Interviewer: The target is the FeS cluster biogenesis domain-containing protein from Gemella, possibly just one domain of it: MKFTFTDSAIEYILKQINKFDEITYDIIIDYADGNSPYNENISGCHCQVYDKYRVLIVSKNDVNIKWSKYDKQVESNLGSVYFPSYYDMMFDKNNVFDYKDFTLNLKSEAGIIADQVQLIIKL

The starting design is an 83-residue minibinder: SLPYEIYNLLLDLGTGKKTKYEVMKEFKELLKKKGMSSEESFKYFDSLMDEVLKERAKGDPQATKNVVRIQAVKMYEFLLANN

Backbone model:
Amino acid sequence: MKFTFTDSAIEYILKQINKFDEITYDIIIDYADGNSPYNENISGCHCQVYDKYRVLIVSKNDVNIKWSKYDKQVESNLGSVYFPSYYDMMFDKNNVFDYKDFTLNLKSEAGIIADQVQLIIKL
Amino acid sequence: SLPYEIYNLLLDLGTGKKTKYEVMKEFKELLKKKGMSSEESFKYFDSLMDEVLKERAKGDPQATKNVVRIQAVKMYEFLLANN
């Protein structure tokens, strides 16, 4: 499984991180559920398909993160990323985060996976 | 993993490889094997299959696959909450 960030996505994410004084962080690629951290707004509506794909930027060793959930680690062109293996089916072989039209999105070779990926920064 | 097994069932429905009847039969076998069988679980899964078929009828395979993914997670969360 591969995660890539376009130059526009990297620029956007780093611009948001630079608003904080923190210089070290971990990156989590997530699909939010009822057990996800920083997830006070998970919708339970069965009639809506809306974006639960998230990029989390968190402090190293964040105590609010159950790191056993984020049990896979791969290198990306934004840095090392953690993600949950039991949600492997939520991602394709090659996944691309792009920033376009003021939104972060996730796509693959087959098309768009999510058109409104949430960026969460807890530094 | 259980969410991946549910995903594969709903993907077979979403791609037209299996009928709703065949997929429900396999889901019941999966839950029996896991010790999670319940009428509520079968009724909920039936409703999730209907969402997959509704999306499939729109004719976009990637959009259908995205809905399959979402329904698989919903079913998994339901099973966790009720078992």

What does the site look like?

Designer: The target offers a helical stretch, Y86, Y87, D88, M89 and M90, rich in aromatic rings and methionine. Its strands contribute Y31, D51, Y53 and G111 to I113, and its loops add D33, N35, K69, F91, D92 and A110. All structures and binding effects here are computed, with no experimental test. Each mutant is compared with the template, the best design so far.

Interviewer: Do S1Y, Y4I and R69Y, written S1->Y, Y4->I and R69->Y, weaken predicted binding?

Designer: Yes, the prediction is weaker. The binder gains rings at its N-terminus and in helix 4, and loses one in helix 1. Neither design is placed reliably on the target, so contacts cannot explain the result.

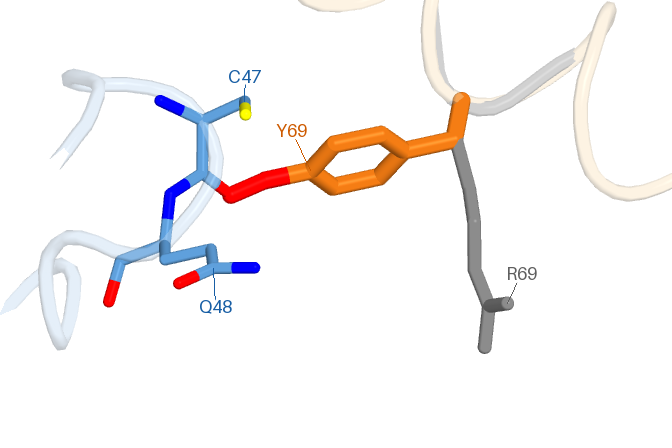
R69->Y near target C47 and Q48, with the old binder laid onto the new pose; the old side chain is gray, the new orange and target residues blue. Here and below, any dashes link polar atoms that lie close in one sampled model; the text follows the consensus of the predictions, so the two can differ.

Interviewer: Do Y4->V, R69->F and Y76->V hurt binding in the model?

Designer: Yes, they are predicted to hurt. Two binder tyrosines shrink to valine and a charged arginine becomes a nonpolar ring, but the binding geometry remains uncertain.

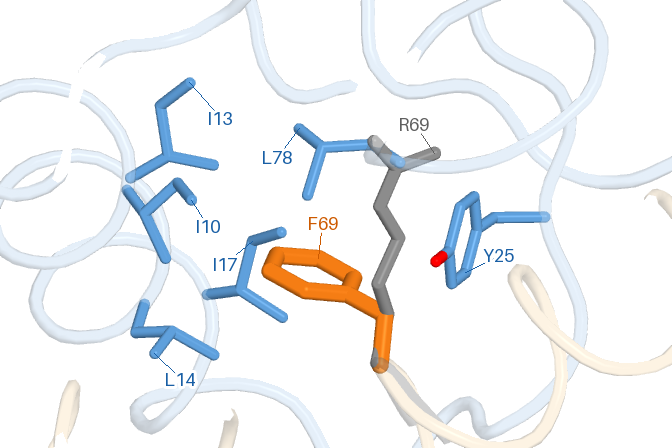
R69->F, overlaid on the new pose, with target I10, I13, L14, I17, Y25 and L78.

Interviewer: Does the mutant with K65->I, R69->L and I70->A gain or lose predicted affinity?

Designer: It loses affinity in the model. Binder helix 4 gives up two positive charges and some bulk at position 70. Without a dependable pose, the cause is unclear.

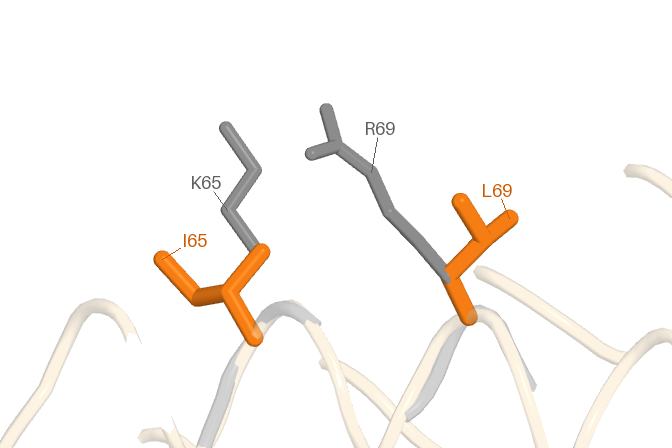
R69->L and K65->I, overlaid on the new pose, with no target residue near enough to draw.

Interviewer: What happens when the binder carries Y44->K, Q62->L and N66->E?

Designer: Binding is expected to deteriorate. Helix 3 gains a positive charge, and helix 4 a leucine and a negative charge. Again there are no trustworthy contacts, and the starting design remains the template.

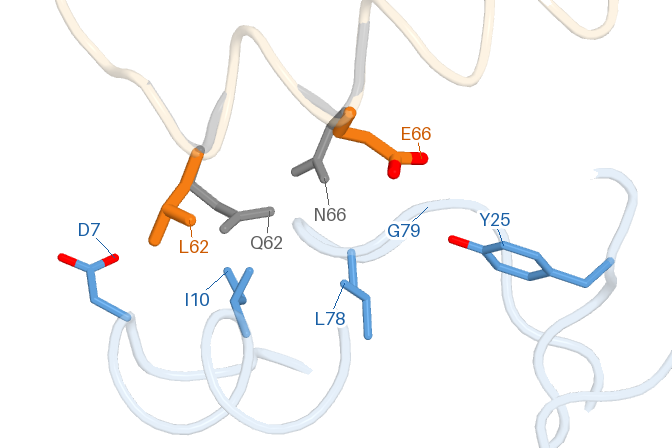
Q62->L and N66->E, overlaid on the new pose, with target D7, I10, Y25, L78 and G79.

Interviewer: Do Y44->K, V67->A and A81->E weaken predicted binding?

Designer: No, they strengthen it greatly in the model, and a credible pose emerges. Binder E81 hydrogen-bonds to target N35, which an alanine side chain cannot do, although it also sits near the like charge of target D33. Binder K44 and A67 make no consistent target contact, so they may act through the binder's own fold. No single mutation can take the credit, and all three enter the template.

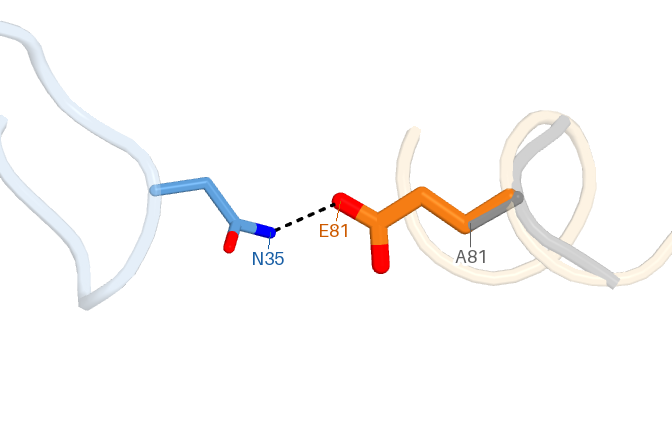
A81->E, overlaid on the new pose, with target N35.

Interviewer: Do I70->A, E77->Q and E81->K hurt this template's modelled binding?

Designer: Yes, predicted binding suffers badly. Binder I70 rests against target Y31, which alanine hardly reaches, and K81 loses the hydrogen bond to target N35. Q77 trades a hydrogen bond with target Y86 for bonds to D33, N35 and Y87. Binder R69 also loses its packing on target M89 and its bond to the M90 backbone. New contacts, including a salt bridge from binder K65 to target D92, apparently do not compensate.

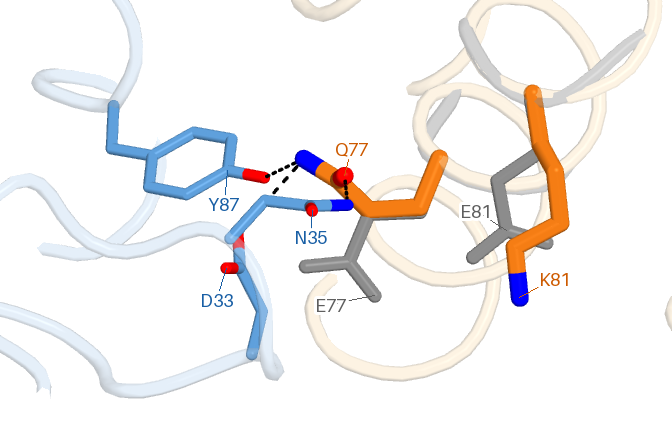
E77->Q and E81->K, overlaid on the new pose, with target D33, N35 and Y87.

Interviewer: Explain whether P3->V, N66->W and E77->M raise or lower predicted affinity.

Designer: Computed affinity falls sharply. Binder N66 hydrogen-bonds to the backbone of target I112 and I113; tryptophan instead lies against M90, F91, D92 and I113. Binder V3 loses proline's contact with target Y86, M77 cannot keep the hydrogen bond to that tyrosine, and R69 loses its bonds to the target backbone. Extra nonpolar contact seems a poor substitute for these hydrogen bonds.

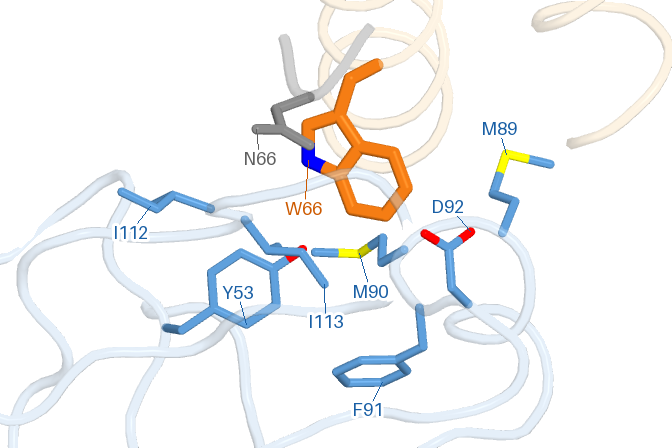
N66->W with target Y53, M89 to D92, I112 and I113.

Interviewer: What happens with Y4->T, K74->A and E81->R?

Designer: Binding is predicted to decline. Binder Y4 leans on target M89, which the smaller threonine only grazes. Alanine removes binder K74's salt bridge to target D51 and its packing against Y31, while binder R81 finds no lasting partner. The pose shifts too, so these losses are hard to separate.

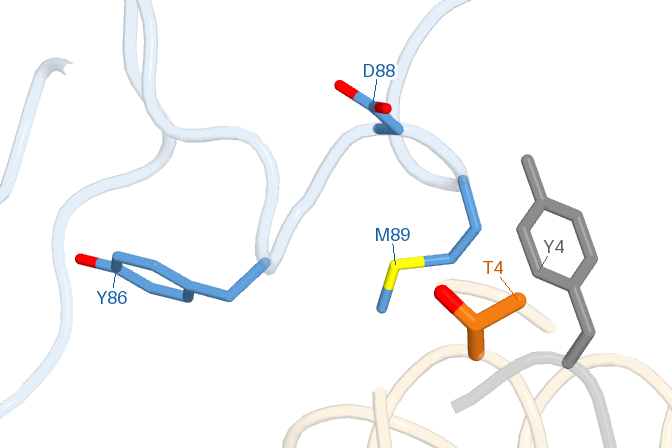
Y4->T with target Y86, D88 and M89.

Interviewer: Do Y4->R, R69->M and E77->F weaken modelled binding?

Designer: Yes, the prediction is far weaker, with no reliable pose. In the template, binder R69 hydrogen-bonds to the backbone of target M89 and M90, lies against both, and forms a salt bridge with D92. Methionine could imitate only the packing. That may matter, though the mutant also replaces binder Y4 and E77, the partners of target M89 and Y86.

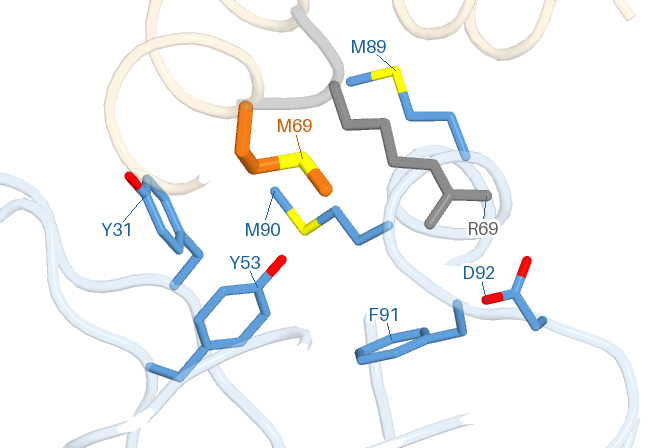
R69->M with target Y31, Y53 and M89 to D92.

Interviewer: Do Q62->F, A72->M and E81->T hurt predicted binding?

Designer: Yes, the computed loss is large. Binder Q62 only brushes target A110 and I112, whereas phenylalanine covers A110 through I113. Binder M72 touches target M89 as alanine does, and T81 loses the bond to target N35. The binder shifts, and its P3, N66 and V73 each lose some packing. The added bulk may displace it from a better fit.

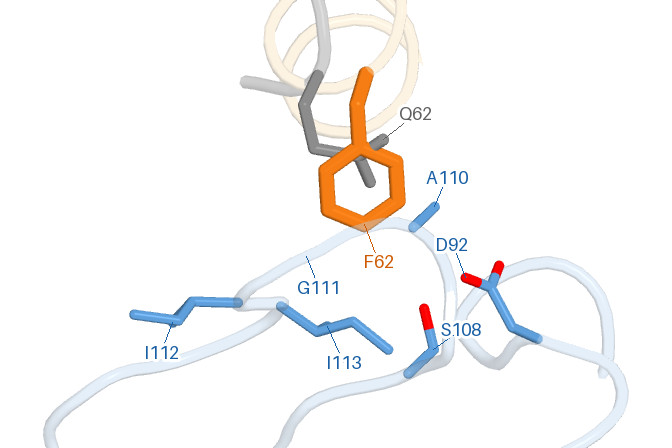
Q62->F with target D92, S108 and A110 to I113.

Interviewer: Does the mutant with K65->N, N66->M and R69->W gain or lose predicted affinity?

Designer: It loses a great deal in the model, and its placement becomes uncertain. Binder K65 scarcely meets target D92, but binder N66 and R69 both hydrogen-bond to the target backbone. Methionine and tryptophan probably cannot reproduce that arrangement.

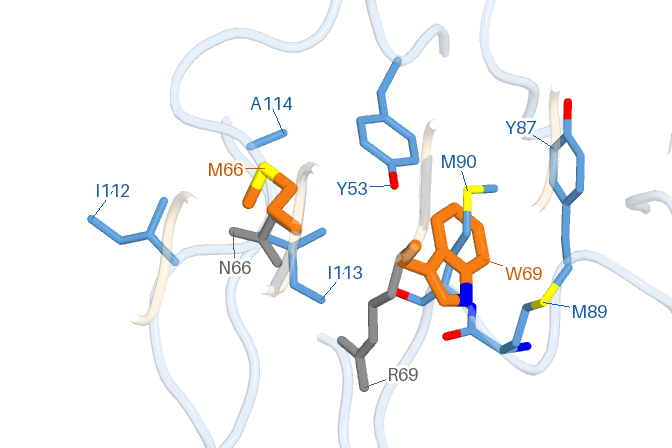
R69->W and N66->M, laid onto the template's pose, with target Y53, Y87, M89, M90 and I112 to A114.

Interviewer: What happens when the binder carries R69->A, V73->D and Y76->F?

Designer: Predicted binding deteriorates severely, leaving no dependable pose. Binder V73 nestles among target Y86, Y87, M89 and M90, where burying a charged aspartate is probably costly. Alanine cannot supply R69's salt bridge or hydrogen bonds, and binder Y76, which lies against target Y86, loses its hydroxyl.

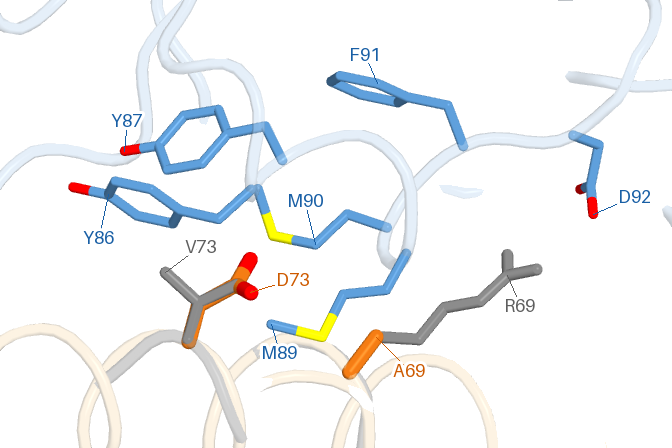
R69->A and V73->D, laid onto the template's pose, with target Y86, Y87 and M89 to D92.

Interviewer: Do Y4->Q, I70->M and L80->K weaken predicted binding?

Designer: Yes, by a wide margin in the model. Binder Q4 and M70 merely skim target M89 and Y31, respectively, where tyrosine and isoleucine pack. Binder position 80 swaps a faint contact with target Y86 for one with N35. The pose moves and binder R69 loses some contacts, suggesting that side-chain shape at 4 and 70 helps seat the binder.

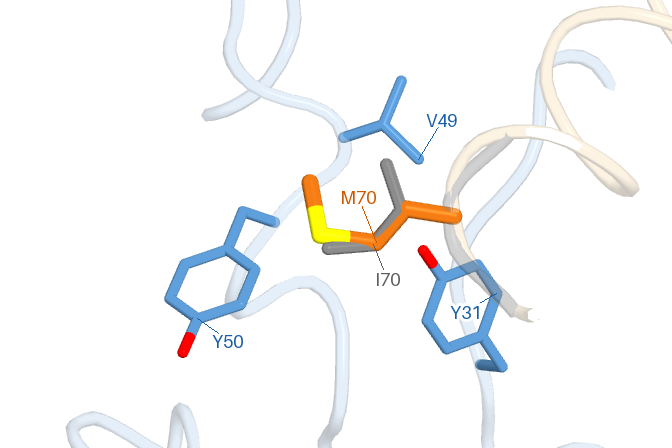
I70->M, overlaid on the new pose, with target Y31, V49 and Y50.

Interviewer: Do N66->L, A72->L and E77->L hurt modelled binding?

Designer: Yes, the predicted damage is large, and the pose is no longer trustworthy. Leucine cannot make binder N66's hydrogen bonds to the target backbone, or E77's to target Y86. At binder position 72 it may crowd target M89, which alanine already reaches.

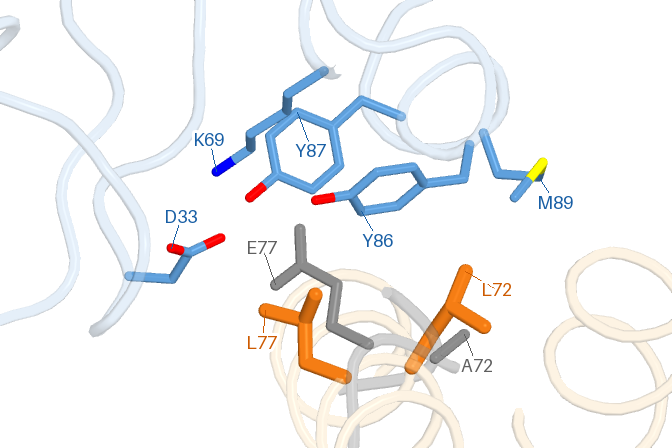
E77->L and A72->L with target D33, K69, Y86, Y87 and M89.

Interviewer: Explain whether R69->N, I70->F and K74->H raise or lower predicted affinity.

Designer: Computed affinity drops steeply, with no settled pose. Asparagine and histidine are shorter than the residues they replace and largely uncharged, so the salt bridges to target D92 and D51 are probably lost. Phenylalanine may also fit target Y31 less well than isoleucine.

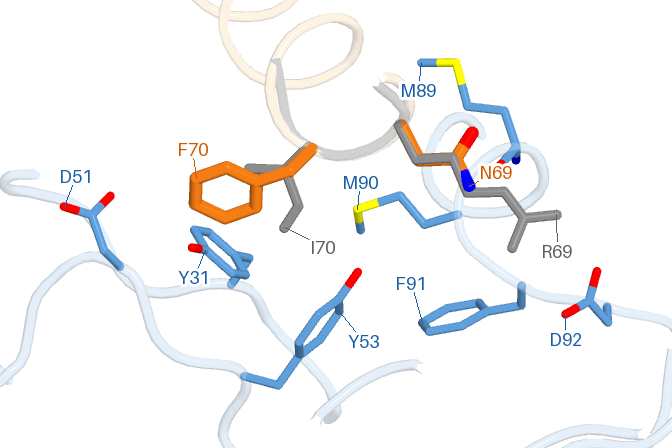
R69->N and I70->F, laid onto the template's pose, with target Y31, D51, Y53 and M89 to D92.

Interviewer: What happens with P3->V, Q62->Y and I70->F?

Designer: Binding is expected to become much worse, and the mutant cannot be placed reliably. In the template, binder P3 meets target Y86 and M89, I70 meets target Y31, and Q62 makes only glancing contact. The new rings may be too bulky, but there are no firm contacts to confirm that.

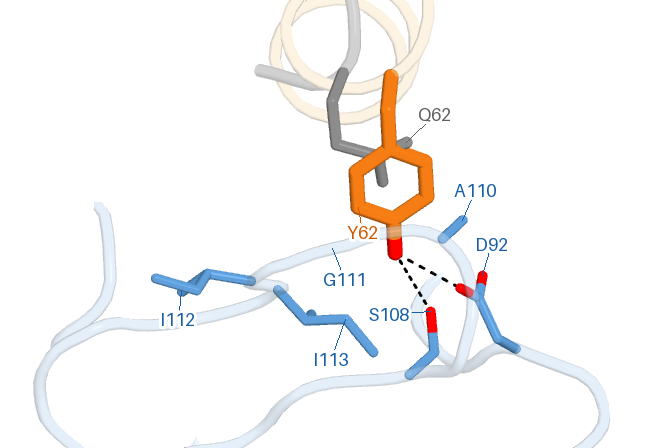
Q62->Y with target D92, S108 and A110 to I113.

Interviewer: Do K65->S, E77->Q and E81->L weaken predicted binding?

Designer: Yes, modelled binding weakens. Binder S65 loses a marginal contact with target D92, and L81 touches target N35 without glutamate's hydrogen bond. Yet binder Q77 keeps the bond to target Y86 and adds others to D33 and Y87, and the like charges near D33 are gone. These contacts do not readily explain the decline.

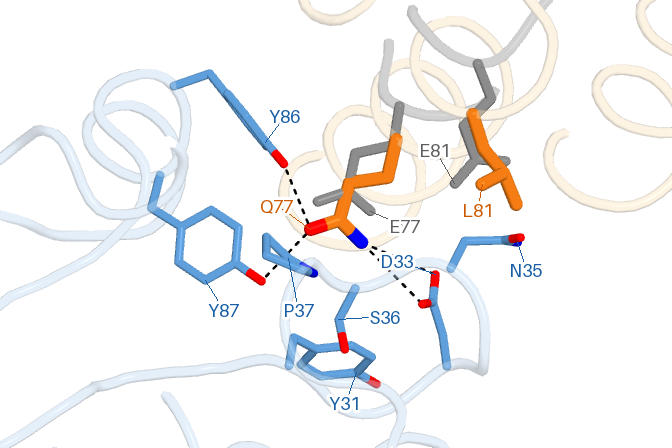
E77->Q and E81->L with target Y31, D33, N35, Y86 and Y87.

Interviewer: Do Y4->W, A63->K and Q71->M hurt predicted binding?

Designer: No, they are predicted to help, and all three are kept. Binder W4 spans target D88 and M89, where tyrosine packs only against M89. Binder positions 63 and 71 have no stable target contact before or after, while P3, A72 and V73 lose their packing on target M89. The broader ring is a plausible source of the gain, but no mutant isolates it.

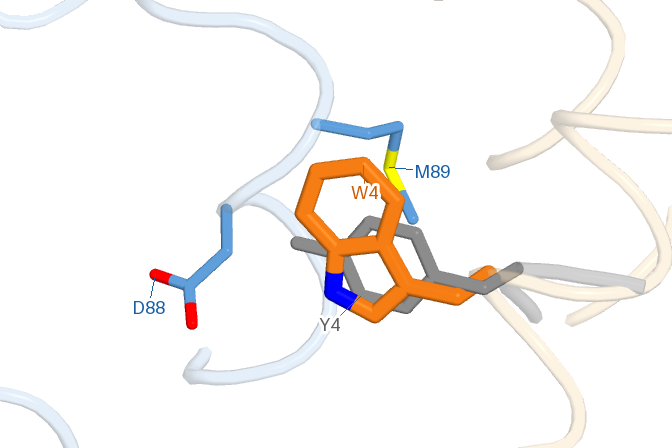
Y4->W with target D88 and M89.

Interviewer: Which design is best overall?

Designer: That mutant, which combines Y44->K, V67->A and A81->E with Y4->W, A63->K and Q71->M. It has a confidently modelled interface and far better predicted binding than the start. Its sequence is: SLPWEIYNLLLDLGTGKKTKYEVMKEFKELLKKKGMSSEESFKKFDSLMDEVLKERAKGDPQKTKNAVRIMAVKMYEFLLENN

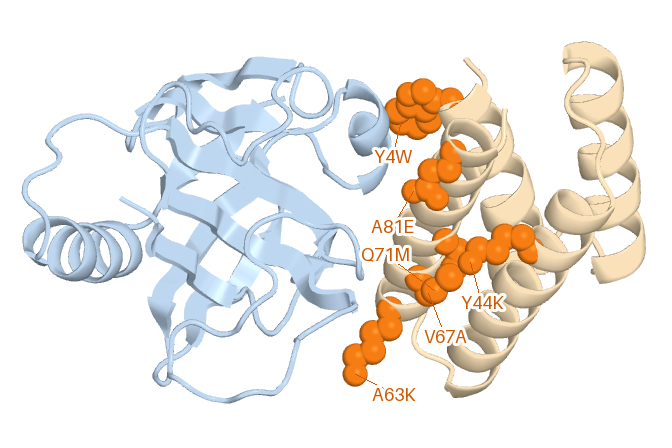
The whole final complex, with the target pale blue, the binder pale orange and side chains that differ from the start as orange spheres.

Interviewer: What does this target want from a binder?

Designer: The predictions favor a helix 4 with nonpolar packing flanked by specific polar contacts. Compact binder V73 fits among target Y86, Y87 and M90, while binder I70 meets target Y31 and binder Y76 meets target Y86. Asparagine at 66 and arginine at 69 hydrogen-bond to the target backbone, and binder R69 and K74 pair with target D92 and D51. Glutamate at 77 bonds to target Y86 despite the nearby D33. From helix 1, P3 meets target Y86, and the aromatic W4 and Y7 cover target M89.

The predictions disfavor mutants that trade those polar side chains for hydrophobic ones, put a charge at 73, reshape 70, remove the ring at 4, or add bulk at 62 or 72. Every mutant replacing binder E81 also fares worse, although it is not among the final design's main contacts. Because the mutations come in groups, each preference remains an inference.